Designing a nanobody against a DUF2285 domain-containing protein

The target was a DUF2285 domain-containing protein from Sphingomonadaceae.

Target sequence: MNSASFSETLPHCDHVTDYDLSHLRTYLQLLDIAAQGRIDWTEAVYQVFEIEPAEDPVRARRLYDAHLDRARWMTRHGYRQLAAFERTDPRFR

Starting nanobody (VHH): QVQLVESGGALVQPGGSLRLSCAASGFSIKYSLFRWYRQAPGKEREWVAGMIVLLGRTSYEDSVKGRFTISRDDARNTVYLQMNSLKPEDTAVYYCNVIDQGSYWGQGTQVTVSS

The site was largely helical, spanning target Leu21 to Asp32 and Thr75 to Arg93. It mixed hydrophobic residues such as Leu24, Leu28, Tyr79 and Leu82 with charged ones such as Arg25, Asp32 and Glu86. Numbering is sequential along each chain, not by an antibody scheme.

All structures, and all verdicts on binding, came from computation rather than measurement. Each trial made substitutions in the current lead, initially the starting nanobody, and was compared with it.

Trial 1. Y31W/L55G made predicted binding much weaker. In CDR1, Tyr31 had rested against target Arg25, Leu28, Gln29 and Asp32, hydrogen bonding to the last, while Leu55 in CDR2 had touched target Thr75. The variant had no reliable pose, and either substitution could have been responsible.

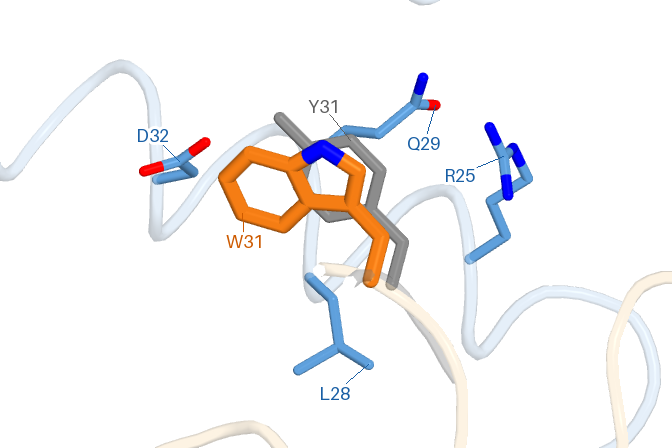
Y31W, overlaid on the earlier pose, with the old side chain gray, the new one orange and target Arg25, Leu28, Gln29 and Asp32 blue. Here and below, any dashes link polar atoms that lie close in one sampled model; a bond that most other predictions lack is treated as absent in the text.

Trial 2. K30H/I52L was expected to reduce affinity. Binder Lys30 had formed a salt bridge with target Asp32, which the shorter, mostly neutral histidine only grazed. Binder Leu52 kept isoleucine's contact with target Tyr79 and added Leu28, but binder Arg35 lost its salt bridge to target Glu86. The lost charge pairs plausibly outweighed the extra packing.

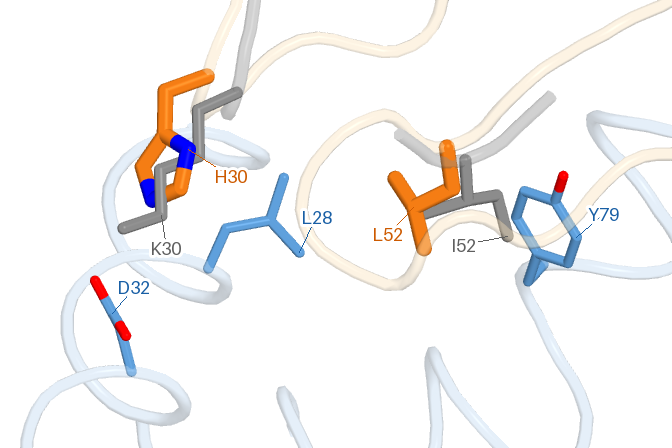
I52L and K30H beside target Leu28, Asp32 and Tyr79.

Trial 3. K30R/R35E/L54G was predicted to be harmful. No dependable pose emerged. Arginine preserved the charge at binder position 30, but glutamate replaced the partner of target Glu86 with a like charge, and glycine removed a side chain that had leaned on target Leu28 and Asp32. Repulsion and lost packing may both have contributed.

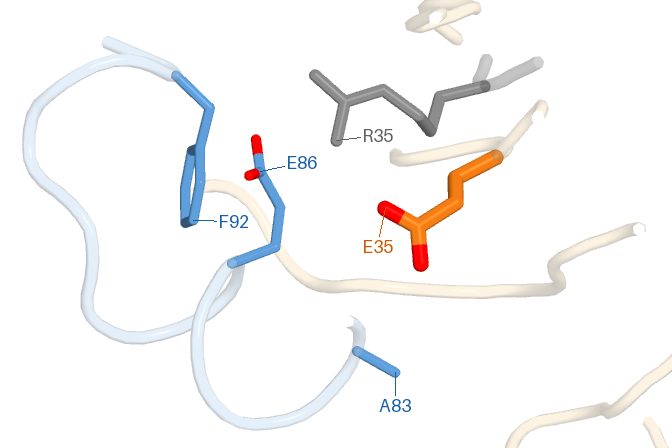
R35E near target Ala83, Glu86 and Phe92.

Trial 4. With Y31K alone, predicted binding was far weaker. Lysine might in principle pair with target Asp32, yet the complex could not be modelled with confidence. A flexible cation was probably a poor replacement for a flat ring lying against target Arg25 and Leu28.

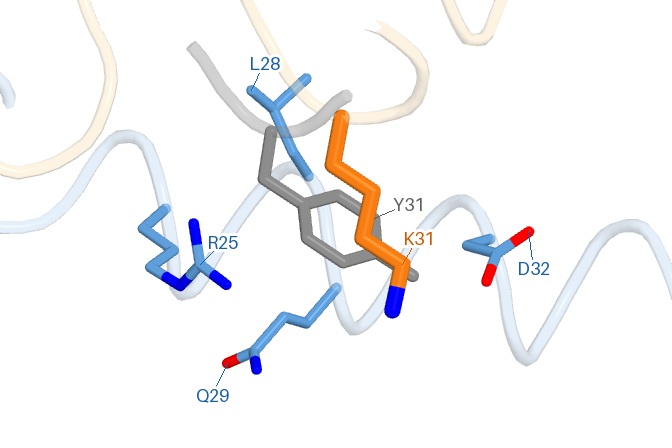
Y31K among target Arg25, Leu28, Gln29 and Asp32.

Trial 5. Y31N was expected to reduce affinity sharply, and the pose was again uncertain. Asparagine can hydrogen bond but lacks tyrosine's reach and broad face, suggesting that polarity alone was not enough against this target helix.

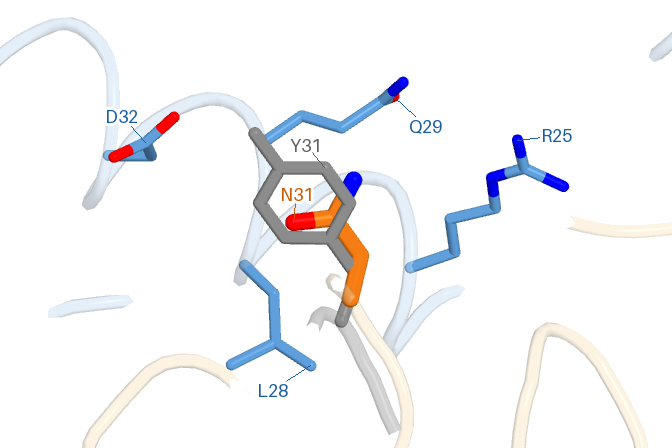
Y31N with target Arg25, Leu28, Gln29 and Asp32.

Trial 6. D100G made predicted binding stronger and became the current lead. In CDR3, Asp100 had formed a salt bridge with target Arg25; glycine instead made backbone-to-backbone hydrogen bonds with Leu24 and Arg25. Binder Arg35 gained a hydrogen bond to the backbone of target Leu82, and framework Tyr37 met target Glu86, although binder Gln101 drew away from Arg25. Shedding the side chain may have let the loop sit closer, repaying the lost salt bridge.

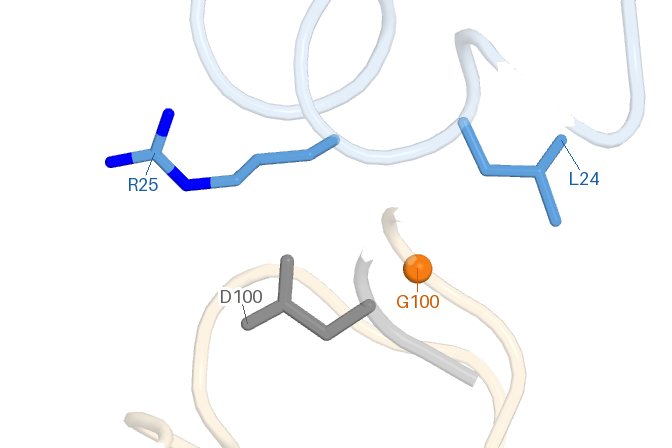
D100G beside target Leu24 and Arg25.

Trial 7. K30R/L54F/Q101L was predicted to be very harmful. Binder Lys30 and Leu54 had both engaged target Asp32, whereas Gln101 had only skimmed the target. Larger side chains may have crowded the area around Asp32, but without a trustworthy pose the cause remained open.

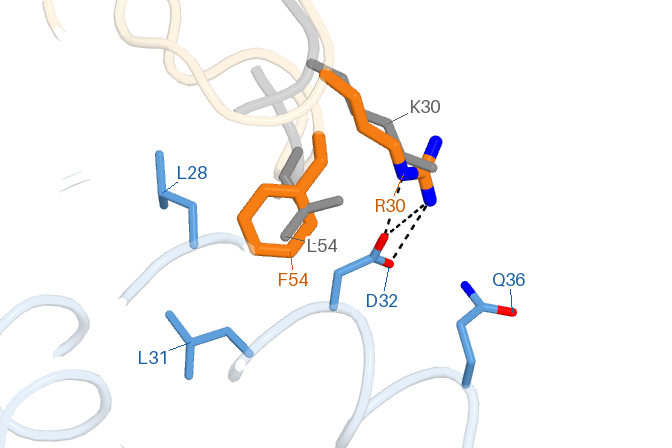
L54F and K30R near target Leu28, Leu31, Asp32 and Gln36.

Trial 8. L33G left predicted binding much weaker, with no convincing pose. Leu33 in CDR1 had lain against target Leu82. Glycine probably emptied this hydrophobic junction and may also have loosened the loop.

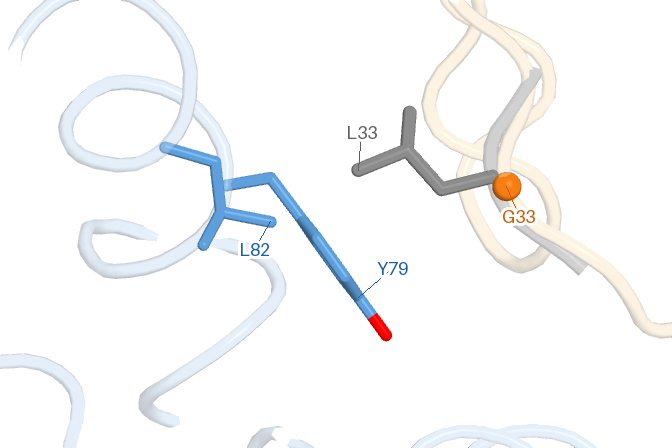
L33G, overlaid on the earlier pose, near target Tyr79 and Leu82.

Trial 9. Y31D was expected to reduce affinity greatly, and its pose could not be trusted. Aspartate removed the ring and would have brought negative charge near target Asp32. Since positive and neutral replacements also fared badly, losing tyrosine's shape and hydrogen bond was the likelier common cause.

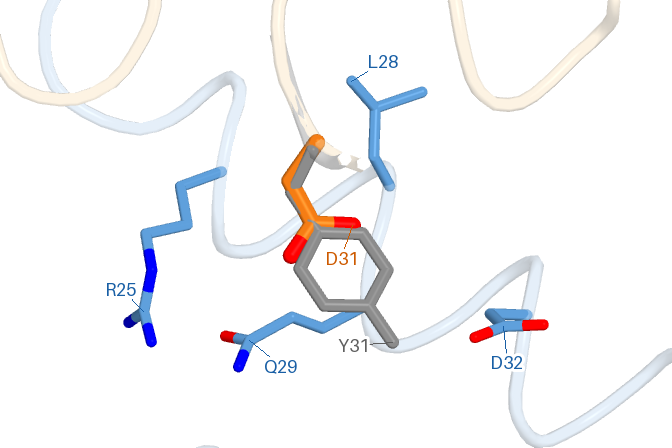
Y31D, overlaid on the earlier pose, with target Arg25, Leu28, Gln29 and Asp32.

Trial 10. For R35Y/G102N, predicted binding was far weaker. Binder Arg35 had held target Glu86 and the Leu82 backbone, while Gly102 had merely brushed target Leu21. Tyrosine cannot form a salt bridge, a plausible cause, but the pose was unresolved and the CDR3 substitution might also have mattered.

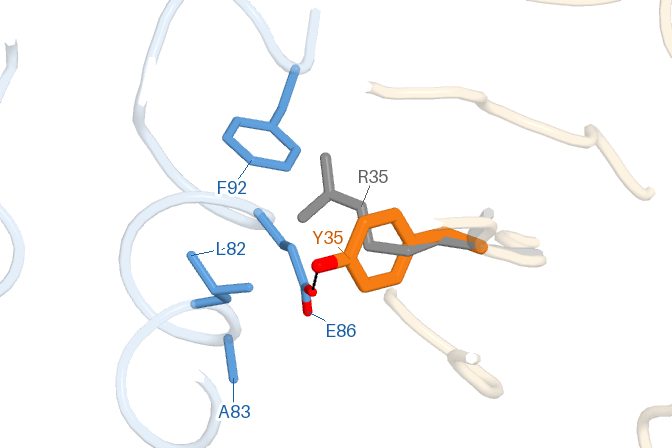
R35Y near target Leu82, Ala83, Glu86 and Phe92.

Trial 11. L54I was predicted to be strongly harmful. Like leucine, isoleucine contacted target Leu28 and Asp32. Elsewhere, however, binder Gly100 lost both backbone hydrogen bonds, while Gln101 returned to target Arg25. Branching nearer the backbone may have shifted how the whole nanobody sat.

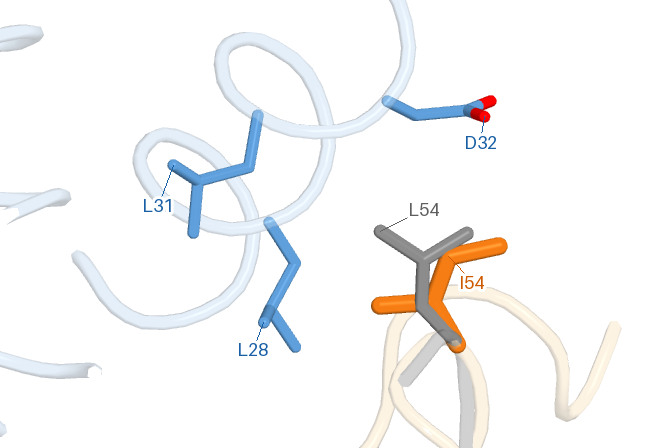
L54I beside target Leu28, Leu31 and Asp32.

Trial 12. L33Y/R57F/Q101D was expected to enhance affinity, and all three were carried forward. Binder Tyr33 kept the contact with target Leu82, added Leu24 and hydrogen bonded to Glu86. Phe57 in CDR2 traded arginine's hydrogen bond to the target Thr75 backbone for packing against Tyr79, Arg80 and Ala83. Binder Asp101 settled against target Arg25. Framework Trp47 engaged target Glu86 and Leu55 reached target Leu28, while binder Arg35 and Tyr37 lost the contacts gained in trial 6. Broader aromatic coverage probably helped, though no substitution was tested alone.

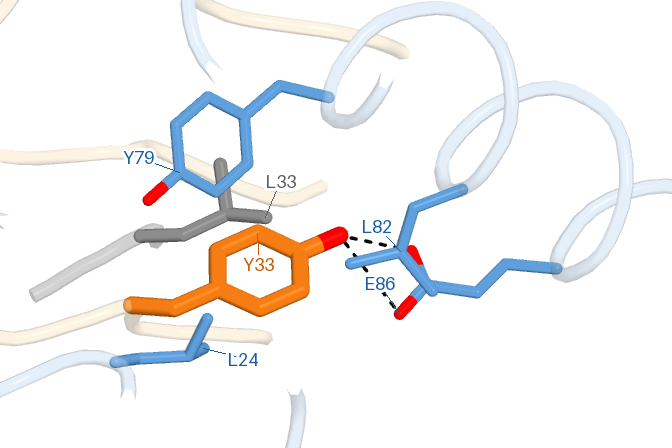
L33Y with target Leu24, Tyr79, Leu82 and Glu86.

Trial 13. I52G/D101N made predicted binding much weaker. Binder Ile52 had bridged target Leu28 and Tyr79; glycine held neither. Its neighbours Leu54, Leu55 and Phe57 lost contact with target Asp32, Thr75 and Arg80, respectively. Binder Asn101 still lay against target Arg25, so a loosened CDR2 seemed the likelier cause, although the lost charge could have contributed.

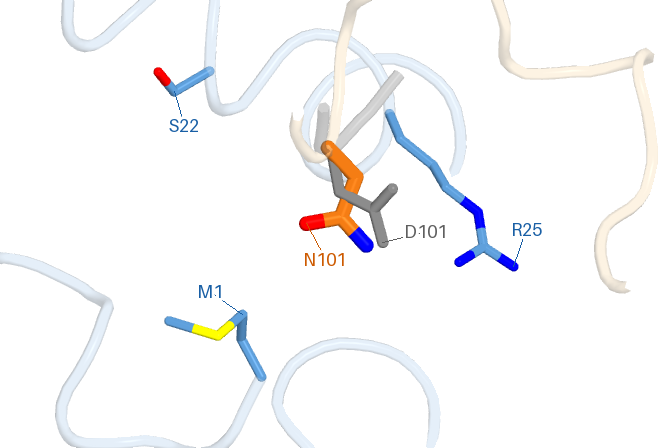
D101N near target Met1, Ser22 and Arg25.

Trial 14. F34V/G56E was predicted to be helpful and gave the next current lead. Neither position, in CDR1 and CDR2 respectively, touched the target consistently before or after, so the contacts did not explain the gain.

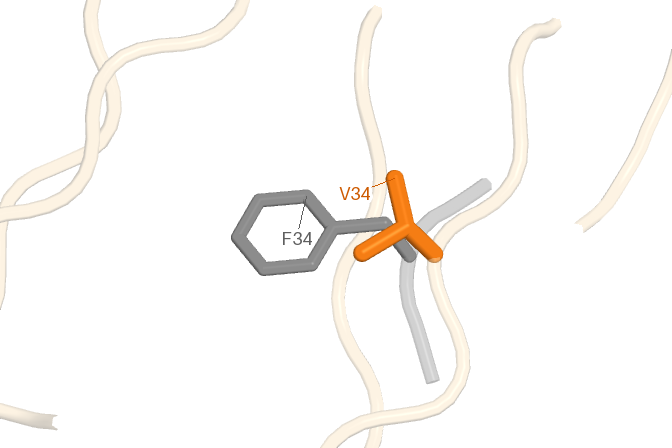
F34V, with no target residue close enough to be drawn.

Trial 15. G100N left predicted binding about the same and was not adopted. Binder Asn100 kept the backbone hydrogen bond to target Leu24 but lost that to Arg25, which now formed a salt bridge with binder Asp101. These changes may have offset each other.

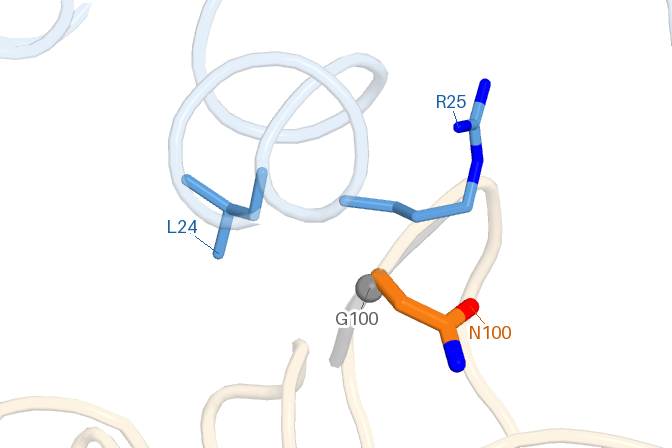
G100N beside target Leu24 and Arg25.

Trial 16. S32D/L54N was expected to reduce affinity steeply. Binder position 32, previously just grazing target Leu28, gained a salt bridge to target Arg25, which also hydrogen bonded to the backbone of binder Ser28. But binder Asn54 scarcely reached Leu28 and lost leucine's contact with target Asp32. The new polar bonds apparently could not make up for that packing.

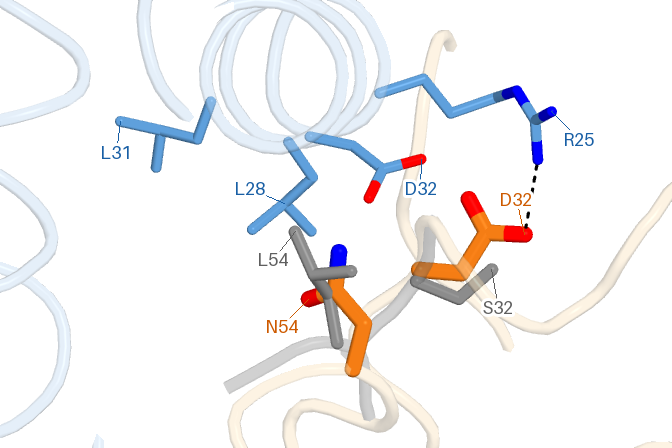
L54N and S32D near target Arg25, Leu28, Leu31 and Asp32.

Trial 17. With L55G/D101G, predicted binding was far weaker. Binder Leu55 had spanned target Leu28, Thr75 and Tyr79, none of which glycine held, and Gly101 kept only a glancing contact with target Arg25. Either loss, or both, could have mattered.

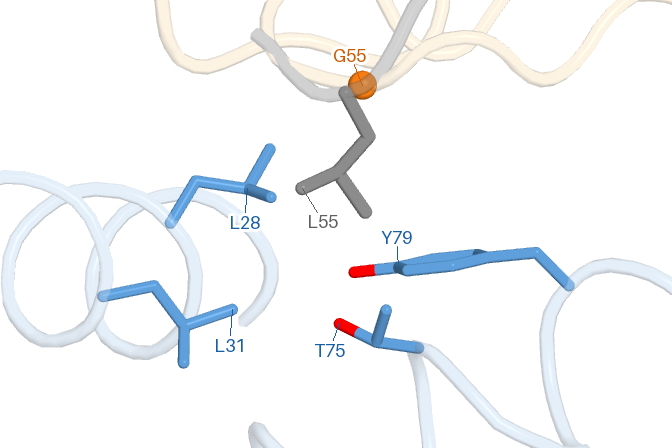
L55G near target Leu28, Leu31, Thr75 and Tyr79.

The best design came from trial 14 and carried L33Y/F34V/G56E/R57F/D100G/Q101D. Its interface was modelled with confidence, and its predicted binding was far stronger than that of the starting nanobody.

Final sequence: QVQLVESGGALVQPGGSLRLSCAASGFSIKYSYVRWYRQAPGKEREWVAGMIVLLEFTSYEDSVKGRFTISRDDARNTVYLQMNSLKPEDTAVYYCNVIGDGSYWGQGTQVTVSS

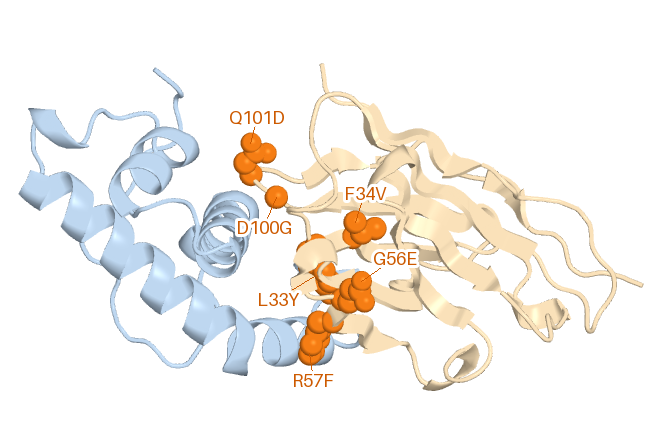
The final complex, with the target pale blue, the binder pale orange and side chains that differ from the start as orange spheres.

The predictions favored a hydrophobic CDR2, with Ile52, Leu54, Leu55 and Phe57 covering the target surface around Leu28 and Tyr79. In CDR1 they favored Tyr31 hydrogen bonding to target Asp32, and Tyr33 lying on target Leu82 while bonding to Glu86. Binder Lys30 and Arg35 supplied positive partners for those two acids, and framework Tyr37 and Trp47 extended the interface to target Arg87, Phe92 and Arg93. In CDR3, glycine or asparagine at position 100 allowed backbone bonding to target Leu24, flanked by Ile99 against Leu24 and Asp101 against Arg25.

The predictions argued against replacing binder Tyr31, reducing Leu33 to glycine or exchanging Leu54 even for isoleucine. Less directly, because the substitutions came in combinations, they disfavored glycine at the hydrophobic CDR2 positions, replacing Lys30 or Arg35, and giving up close packing to gain a salt bridge.